Mutating an antibody Fv against a DUF3081 family protein

The target is a DUF3081 family protein from Catenovulum: MKNTLDSKYIYRIFSFIVEKGEKTPEGHVLNGLTAVEYQDGYIIEISDHKVTLTLGFHQSYQLDYKNQLELDDFMMKIEQISRDFKSTK

Starting Fv, numbered sequentially along each chain: VH: QVQLVQSGAEVKKPGSSVKVSCKSSGGSIRRSLVSWVRQAPGQGLDWMGGIIPLLGAAAYAQKFQGRVTISADIFSNTAYMELNSLTSEDTAVYFCAREVRTSALVATTVWGQGTTVTVSS VL: QSALTQPPAVSGTPGQRVTISCSGSDSNIGRSSVNWYQQFPGTAPKLLIYSDDKRASVVPDRFSGSKSGTSASLAISGLQSEDEAEYYCAARDRSTGTQVFGGGTQLTVL

Backbone model:
């Protein structure tokens, strides 16, 4: 499967959600995505409650999803956030 | 409720290896950091390394690099620590520990009961 | 490897406030959260404080944590005899990607 994820991009998305999102007891929420970190950022998760993106040691990451439709929806939310990086100025 | 149960005590000869298991109940270890920490008699806590089973990624303290292998089996919900080339200085209690999120803002660490490894001729 | 420095012993009398210091560096406490663990003889450690100053579940509010720069402190107010234990600070070291523990502090309640 072709996708544009890499660890640098994942961290940039995560940081944007933390910076611009609403703080809740669950984590920071933006565009239907919840960002949470464990152990000072050694494990981070971004989730829409159907799909979970986990990043850990050695810049490793994994997506957990049931089907392609849910993954596509998740990636659209991610892409929307990345457009906000580029649309400033 | 999460619990960690470790394999039983072991007596080993110098030069041999030991593999300690750590079985988790009450939740999958798949996305959790599982750490291994040892404590020699009368000494402090010594972090050996840890693993995130989903990612297959482990990190090791420099002191143990090359002698320790940390692994996990997600199917059995069990983590393992194998220490090779044992010496009497490896005599210690070996703990596994797992971080568990009980809510978005509250975390806890669950520790296994410890496994005593004695290295003697 | 006590990359984090703790006093080896601290004592107090019941009802008093005691503090346990933990000194680290920019690569650990300076850039990472500090956890505190309590350990009674013959048992596994127990998490007391996480994220510098947050109490773990069921930990009494007389335990508190703080951090300033590259140093951290555990405070115990209203000291009780059951607080006699070994206490460890811990933090991730961002330069190595590993966890480090302090050398431990034995608290004696007189």
């Amino acid at each position: 499967m072709k996708n544009t994820l890499d660890s640098k991009y994942i961290y940039r998305i995560f940081s944007f959600i933390v910076e611009k999102g609403e703080k809740t007891p669950e984590g920071h929420v933006l565009n239907g995505l919840t960002a949470v970190e464990y152990q000072d950022g050694y494990i981070i998760e971004i989730s829409d409650h159907k799909v979970t993106l986990t990043l850990g040691f050695h810049q490793s990451y994994q997506l957990d999803y049931k089907n392609q439709l849910e993954l596509d929806d998740f990636m659209m939310k991610i892409e929307q956030i990345s457009r906000d990086f580029k649309s400033t100025k | 409720q999460v619990q960690l149960v470790q394999s039983g005590a072991e007596v080993k000869k110098p030069g041999s290896s030991v593999k300690v298991s750590c079985k988790s109940s009450g939740g999958s270890i798949r996305r959790s950091l599982v750490s291994w920490v040892r404590q020699a008699p009368g000494q402090g806590l010594d972090w050996m390394g840890g693993i995130i089973p989903l990612l297959g990624a482990a990190a090791y303290a420099q002191k143990f690099q090359g002698r320790v292998t940390i692994s996990a089996d997600i199917f059995s919900n069990t983590a393992y620590m194998e220490l090779n080339s044992l010496t009497s200085e490896d005599t210690a209690v070996y703990f596994c520990a797992r971080e568990v999120r009980t809510s978005a803002l509250v975390a806890t660490t669950v520790w296994g009961q410890g496994t005593t490894v004695t290295v003697s001729s | 490897q006590s990359a984090l420095t703790q006093p080896p012993a601290v004592s107090g009398t019941p009802g008093q406030r005691v503090t346990i210091s933990c000194s680290g560096s920019d690569s650990n406490i300076g850039r990472s959260s500090v956890n505190w663990y309590q350990q009674f003889p013959g048992t596994a450690p127990k998490l007391l404080i996480y994220s510098d100053d947050k109490r773990a579940s069921v930990v009494p509010d007389r335990f508190s944590g703080s951090k300033s720069g590259t140093s951290a402190s555990l405070a115990i107010s209203g000291l009780q005899s059951e607080d006699e234990a070994e206490y460890y600070c811990a933090a991730r070291d961002r330069s190595t990607g590993t966890q480090v523990f302090g050398g431990g502090t034995q608290l004696t309640v007189l």

All structures and outcomes here are a structural model's predictions, plausible but not verified by measurement.

Round 1. The mutations are heavy G50L and E99F. Heavy Gly50 grazes target Phe57, while heavy Glu99 rests against target Gln39 and hydrogen-bonds to it. The pair is computed to be unfavorable, and the starting Fv remains the working design. No reliable pose emerges; losing a polar partner for Gln39 may contribute.

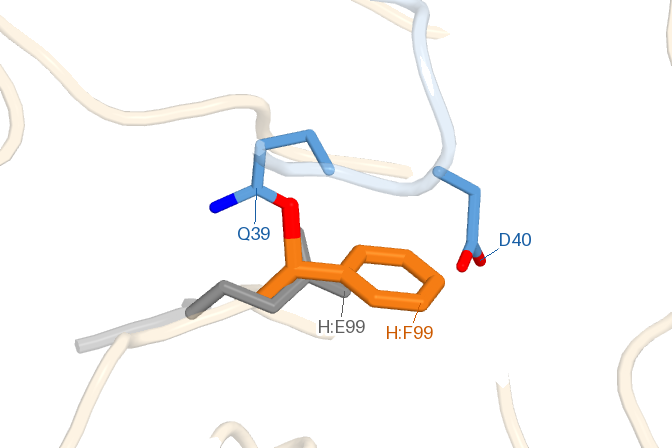
Heavy E99F beside target Gln39 and Asp40, with the old side chain gray, the new one orange and target residues blue. In every panel, a dashed line is a polar contact in that particular model; the discussion ignores those that don't recur across predictions.

Round 2. Heavy L54N comes with light R92K. Heavy Leu54 lies against target Thr54 and Gln62, and light Arg92 against target Tyr42. By the model, this variant is far less likely to bind. Its placement is uncertain. Asparagine offers less nonpolar surface, and lysine lacks arginine's flat guanidinium group, so either could loosen the packing.

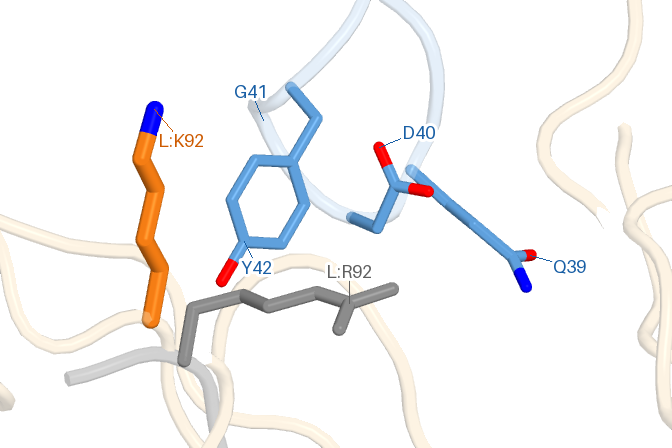
Light R92K with target Gln39, Asp40, Gly41 and Tyr42.

Round 3. Heavy R31K is paired with light G97R. Heavy Arg31 forms salt bridges with target Glu45 and Asp64 and touches Thr52; light Gly97 skims target Tyr42 and Phe57. The result is far inferior by the score, with no dependable pose. Lysine keeps the charge but may not span both carboxylates, and the new arginine may crowd the rings.

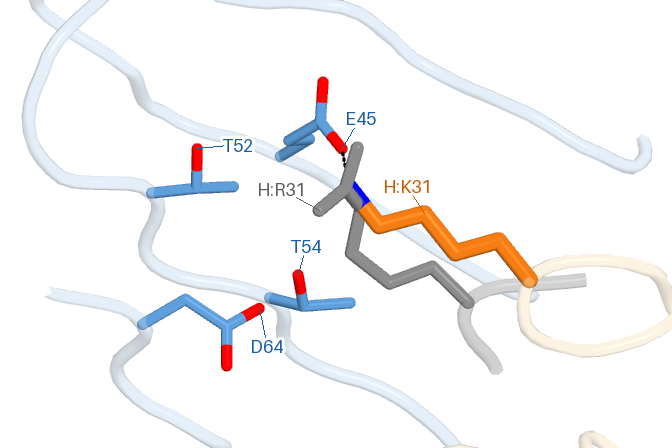
Heavy R31K with target Glu45, Thr52, Thr54 and Asp64.

Round 4. Next are heavy G50M and T109Y. Heavy Gly50 only brushes target Phe57, and heavy Thr109 has no lasting target contact. The change is computed to be favorable, and both mutations enter the working design. Met50 settles against target Tyr42 and Phe57, Tyr109 just reaches target Gln39, and light Thr98 gains a backbone hydrogen bond to Tyr42. Some packing elsewhere on target Gly56 and Phe57 is lost. Flexible methionine plausibly fills space beside the rings, though neither mutation is tested alone.

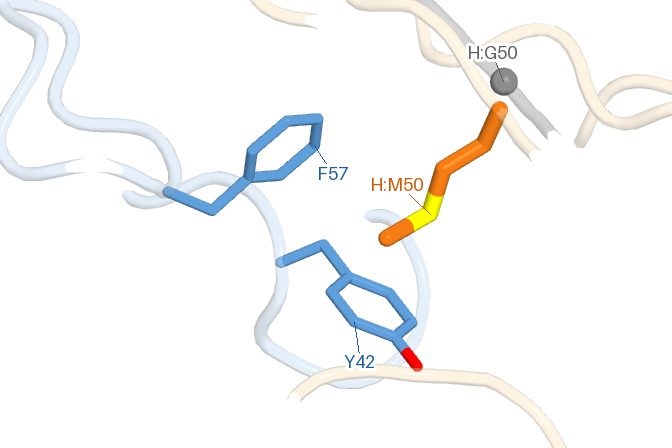
Heavy G50M with target Tyr42 and Phe57.

Round 5. Heavy I52W and light G97F add aromatic rings. Heavy Ile52 sits against target Ile43 and Phe57, while light Gly97 grazes target Tyr42. A weaker binder is expected. Trp52 keeps Ile43 but trades Phe57 for target Tyr38, and Phe97 meets Tyr42. Heavy Leu33 shifts from Tyr42 to Phe57, and heavy Glu99 loses its packing against target Gln39. The added bulk seems to rearrange an already useful fit.

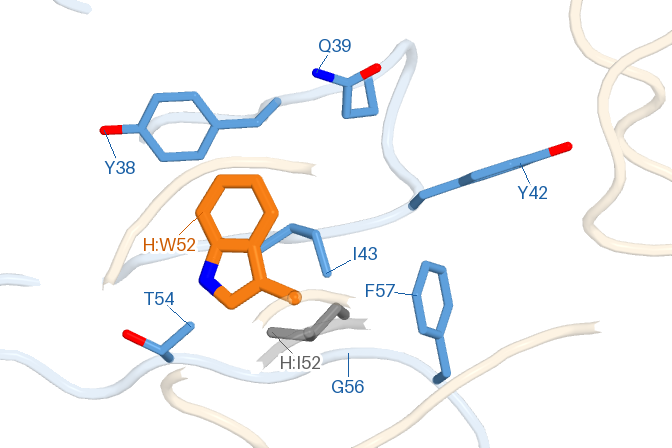
Heavy I52W with target Tyr38, Ile43, Phe57 and their neighbors.

Round 6. Heavy L55I and L105P replace two leucines. Heavy Leu55 covers target Ser60, Tyr61 and Gln62; heavy Leu105 touches target Pro25. The pair is computed to be strongly unfavorable, and the complex cannot be placed reliably. Isoleucine's earlier branching may fit the target strand poorly, or proline may constrain CDR-H3.

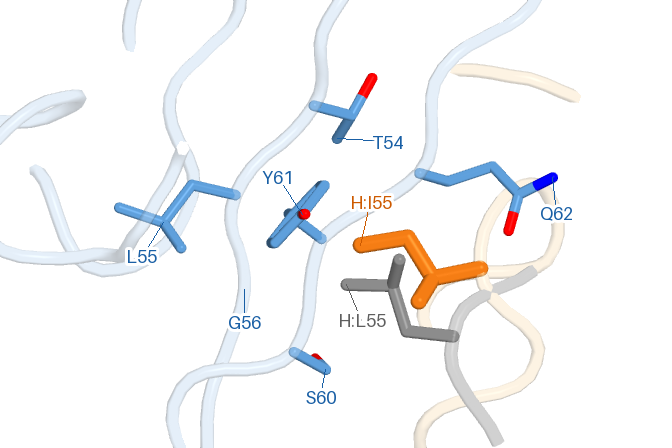
Heavy L55I near target Ser60, Tyr61 and Gln62.

Round 7. This round combines heavy L54Q and light T98R. Heavy Leu54 contacts target Thr54 and Gln62, and light Thr98 makes a backbone hydrogen bond to target Tyr42. By the score, the variant is inferior. Gln54 retains only Thr54, and Arg98 merely brushes Tyr42. These losses probably outweigh a new contact between heavy Leu55 and target Thr54.

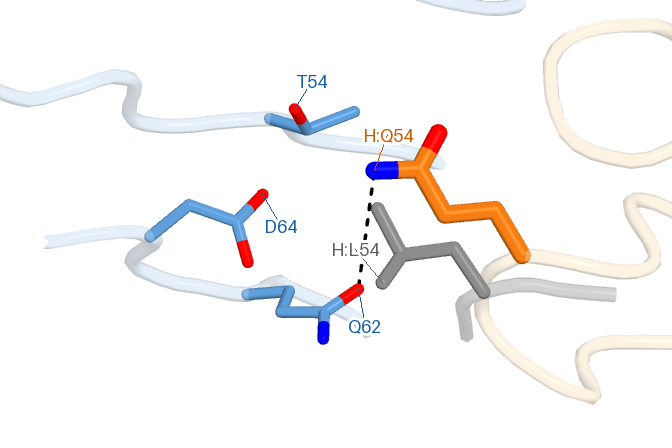
Heavy L54Q with target Thr54, Gln62 and Asp64.

Round 8. Heavy E99H accompanies the reversion heavy Y109T. Heavy Glu99 lies against target Gln39 and hydrogen-bonds to its backbone, while heavy Tyr109 grazes it. The model makes this design less likely to bind. His99 still packs and hydrogen-bonds there, Thr109 loses contact, and heavy Arg31 and Arg101 gain contacts elsewhere. These changes do not clearly explain the decline.

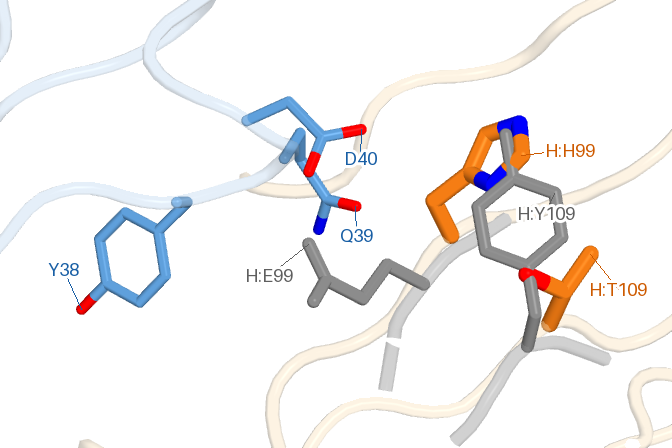
Heavy E99H and Y109T with target Tyr38, Gln39 and Asp40.

Round 9. Heavy L55Y is tried with light N35L. Heavy Leu55 rests along target Ser60 to Gln62; light Asn35 has no persistent target partner. The variant is expected to be a much weaker binder, and its pose is unresolved. Tyrosine may be too large for the site, or the light mutation may disturb how the antibody chains pair.

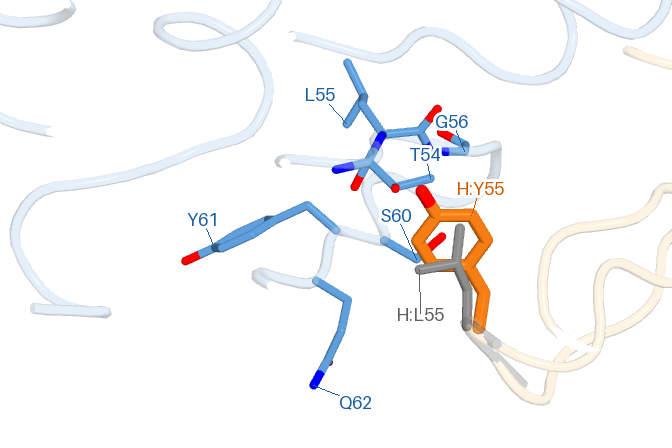
Heavy L55Y laid onto the working design's pose, near target Ser60, Tyr61 and Gln62.

Round 10. Heavy A57L and A104V enlarge alanines that touch target Phe57 and Glu26, respectively. The combination is computed to be highly unfavorable. There is no trustworthy pose to inspect, but one or both sites may lack room for a branched side chain.

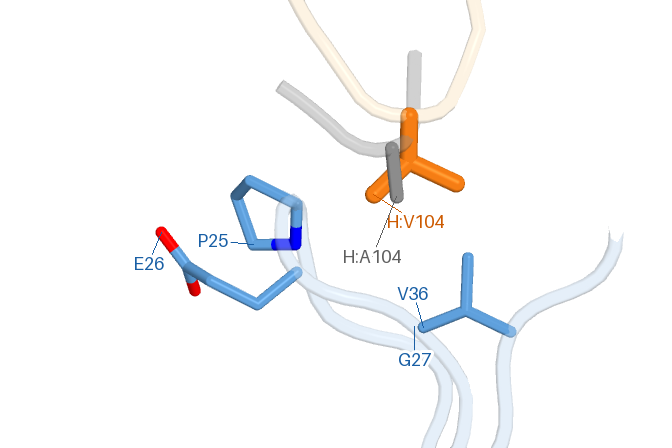
Heavy A104V with target Pro25, Glu26, Gly27 and Val36.

Round 11. Heavy A57L returns, now with heavy L33Y. Heavy Ala57 meets target Phe57, and heavy Leu33 lies against target Gln39 and Tyr42. Binding is far less likely, by the model, and no clear pose forms. The shared A57L suggests crowding near Phe57, although the larger tyrosine could also be responsible.

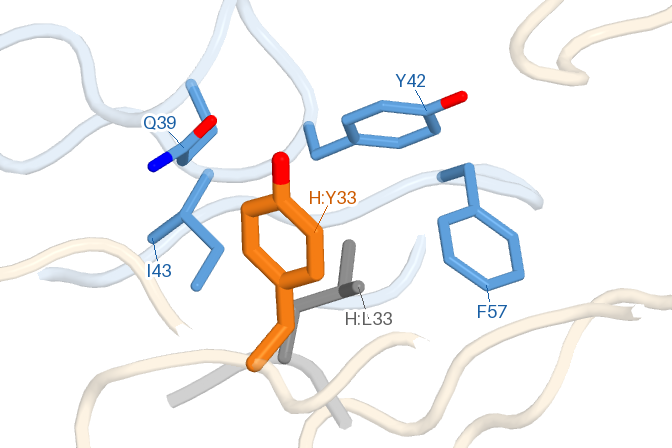
Heavy L33Y with target Gln39, Tyr42, Ile43 and Phe57.

Round 12. Heavy E99S and R101V swap charged side chains for short neutral ones. Heavy Glu99 hydrogen-bonds to the backbone of target Gln39, and heavy Arg101 leans on target Tyr38. This design is inferior by the score. Both replacements still touch those partners, but the hydrogen bond is gone. That loss, or the removal of a positive charge near an acidic surface, may be the cost.

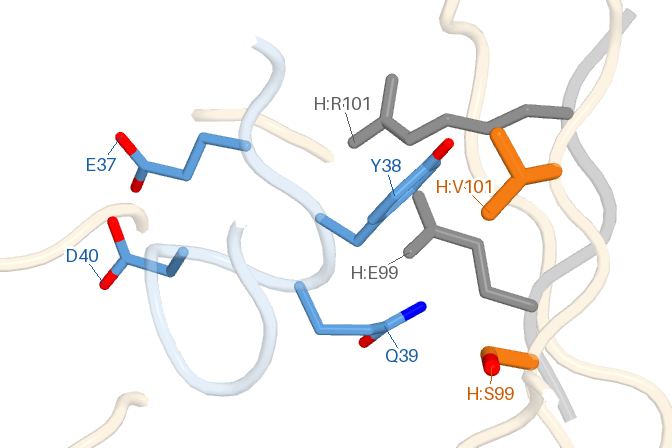
Heavy E99S and R101V with target Glu37, Tyr38, Gln39 and Asp40.

Round 13. The mutations are heavy E99N and A107W. Heavy Glu99 packs and hydrogen-bonds at target Gln39, whereas heavy Ala107 makes no sustained contact. A stronger binder is expected, and this becomes the working design. Asn99 only skims Gln39, while Trp107 now lies against it. The broad indole ring may more than repay the lost bond, and removing a negative charge near target Asp40 could also help; the effects are not separated.

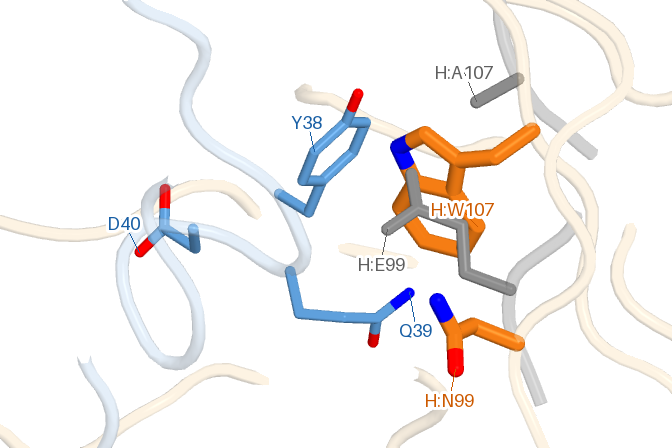
Heavy E99N and A107W with target Tyr38, Gln39 and Asp40.

Round 14. Heavy L54K joins light Q99L. Heavy Leu54 sits on target Thr54 and Gln62, and light Gln99 grazes target Tyr42. By the score, the pair is markedly inferior, leaving no credible pose. As with asparagine and glutamine, lysine may be too polar for heavy position 54, though each comes with another mutation.

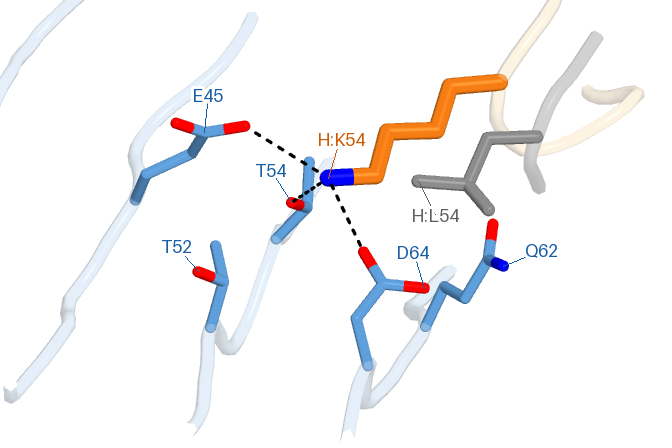
Heavy L54K near target Thr54, Gln62 and Asp64.

Round 15. Light S33N and R92F are tested together. Light Ser33 touches and hydrogen-bonds to target Asp40; light Arg92 bonds to the backbone of target Asp40 and Gly41 and rests on Tyr42. The change is computed to be very unfavorable, and the binding geometry becomes uncertain. Phenylalanine cannot supply arginine's side-chain hydrogen bonds, and asparagine may not fit where serine does.

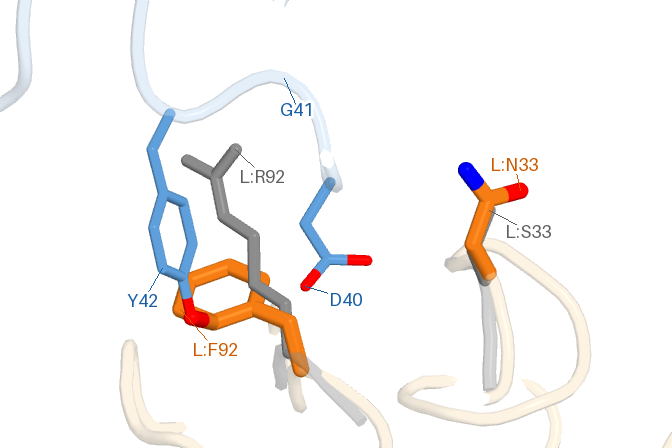
Light R92F and S33N with target Asp40, Gly41 and Tyr42.

Round 16. Heavy L105G is combined with light Q99T. Heavy Leu105 contacts target Pro25, and light Gln99 scarcely reaches target Tyr42. The model finds this variant far more likely to bind, and it becomes the working design. Thr99 hydrogen-bonds to Tyr42 through both backbone and side chain. Gly105 only brushes target Pro25 and Glu26, and heavy Arg31 leaves target Thr52. The short hydroxyl side chain plausibly anchors Tyr42, though glycine may also help by relaxing CDR-H3.

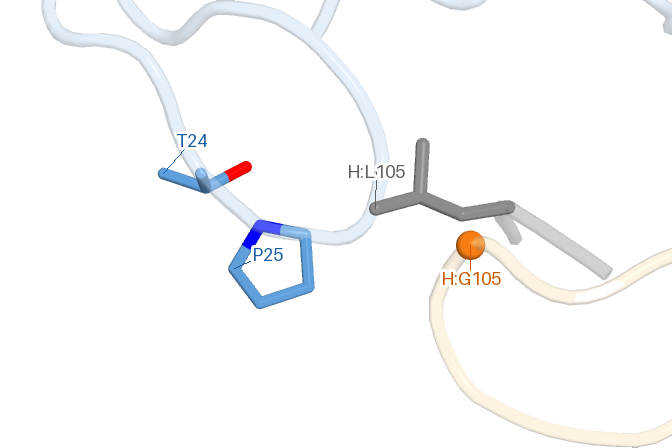
Heavy L105G with target Thr24 and Pro25.

Round 17. Heavy L55Y is paired with light T99V. Heavy Leu55 lies along target Ser60 to Gln62, and light Thr99 hydrogen-bonds to target Tyr42. A much weaker binder is expected, with no reliable pose. Valine resembles threonine in shape but lacks its hydroxyl; still, L55Y also features in round 9 and could account for the drop itself.

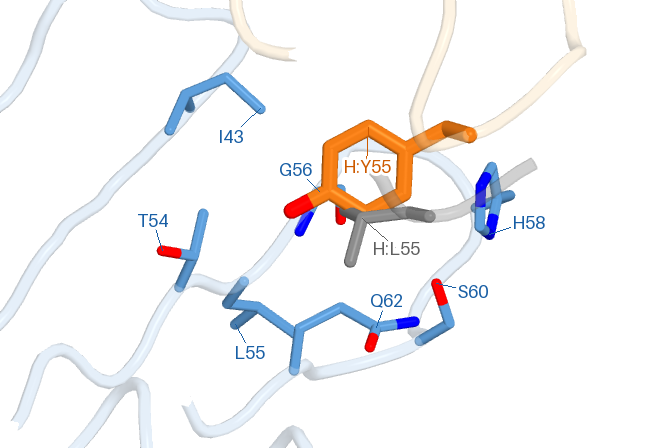
Heavy L55Y near target Thr54, Gly56, Ser60 and Gln62.

The best design is that of round 16, far superior to the start by the score and with a confidently predicted interface. It carries heavy G50M, E99N, L105G, A107W and T109Y, plus light Q99T.

Its sequence is: VH: QVQLVQSGAEVKKPGSSVKVSCKSSGGSIRRSLVSWVRQAPGQGLDWMGMIIPLLGAAAYAQKFQGRVTISADIFSNTAYMELNSLTSEDTAVYFCARNVRTSAGVWTYVWGQGTTVTVSS VL: QSALTQPPAVSGTPGQRVTISCSGSDSNIGRSSVNWYQQFPGTAPKLLIYSDDKRASVVPDRFSGSKSGTSASLAISGLQSEDEAEYYCAARDRSTGTTVFGGGTQLTVL

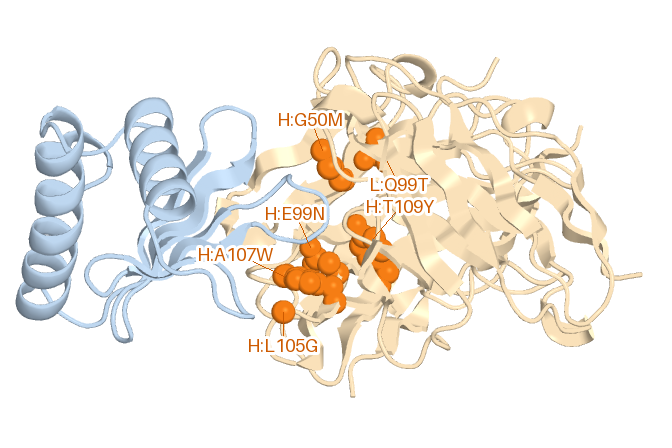
The final complex, with the target pale blue, the binder pale orange and side chains that differ from the start as orange spheres.

The predictions favor a binder that surrounds target Tyr42 and Phe57 with nonpolar side chains of modest size: heavy Leu33, Met50 and Ile52, with small alanines at heavy 57 and 59. Heavy Leu54 and Leu55 cover the strands bearing target Thr54 and Ser60 to Gln62. Arginines suit the acidic patch, with heavy Arg30 and Arg31 pairing with target Asp64, and heavy Arg101 with target Glu45.

Along the target loop from Tyr38 to Tyr42, the model favors aromatic packing together with hydrogen bonds. Heavy Trp107 and Tyr109 and light Tyr50 gather around target Gln39, which hydrogen-bonds to Tyr109 and light Asn35. Light Arg92 holds the backbone of target Gly41, while light Thr98 and Thr99 bond to Tyr42.

Because the mutations come in pairs, the cautions are tentative. The predictions argue against polar residues at heavy 54, reshaping heavy Leu55, extra bulk at heavy 33, 52 or 57 or light 97, and replacing heavy Arg31 or light Arg92, even with lysine.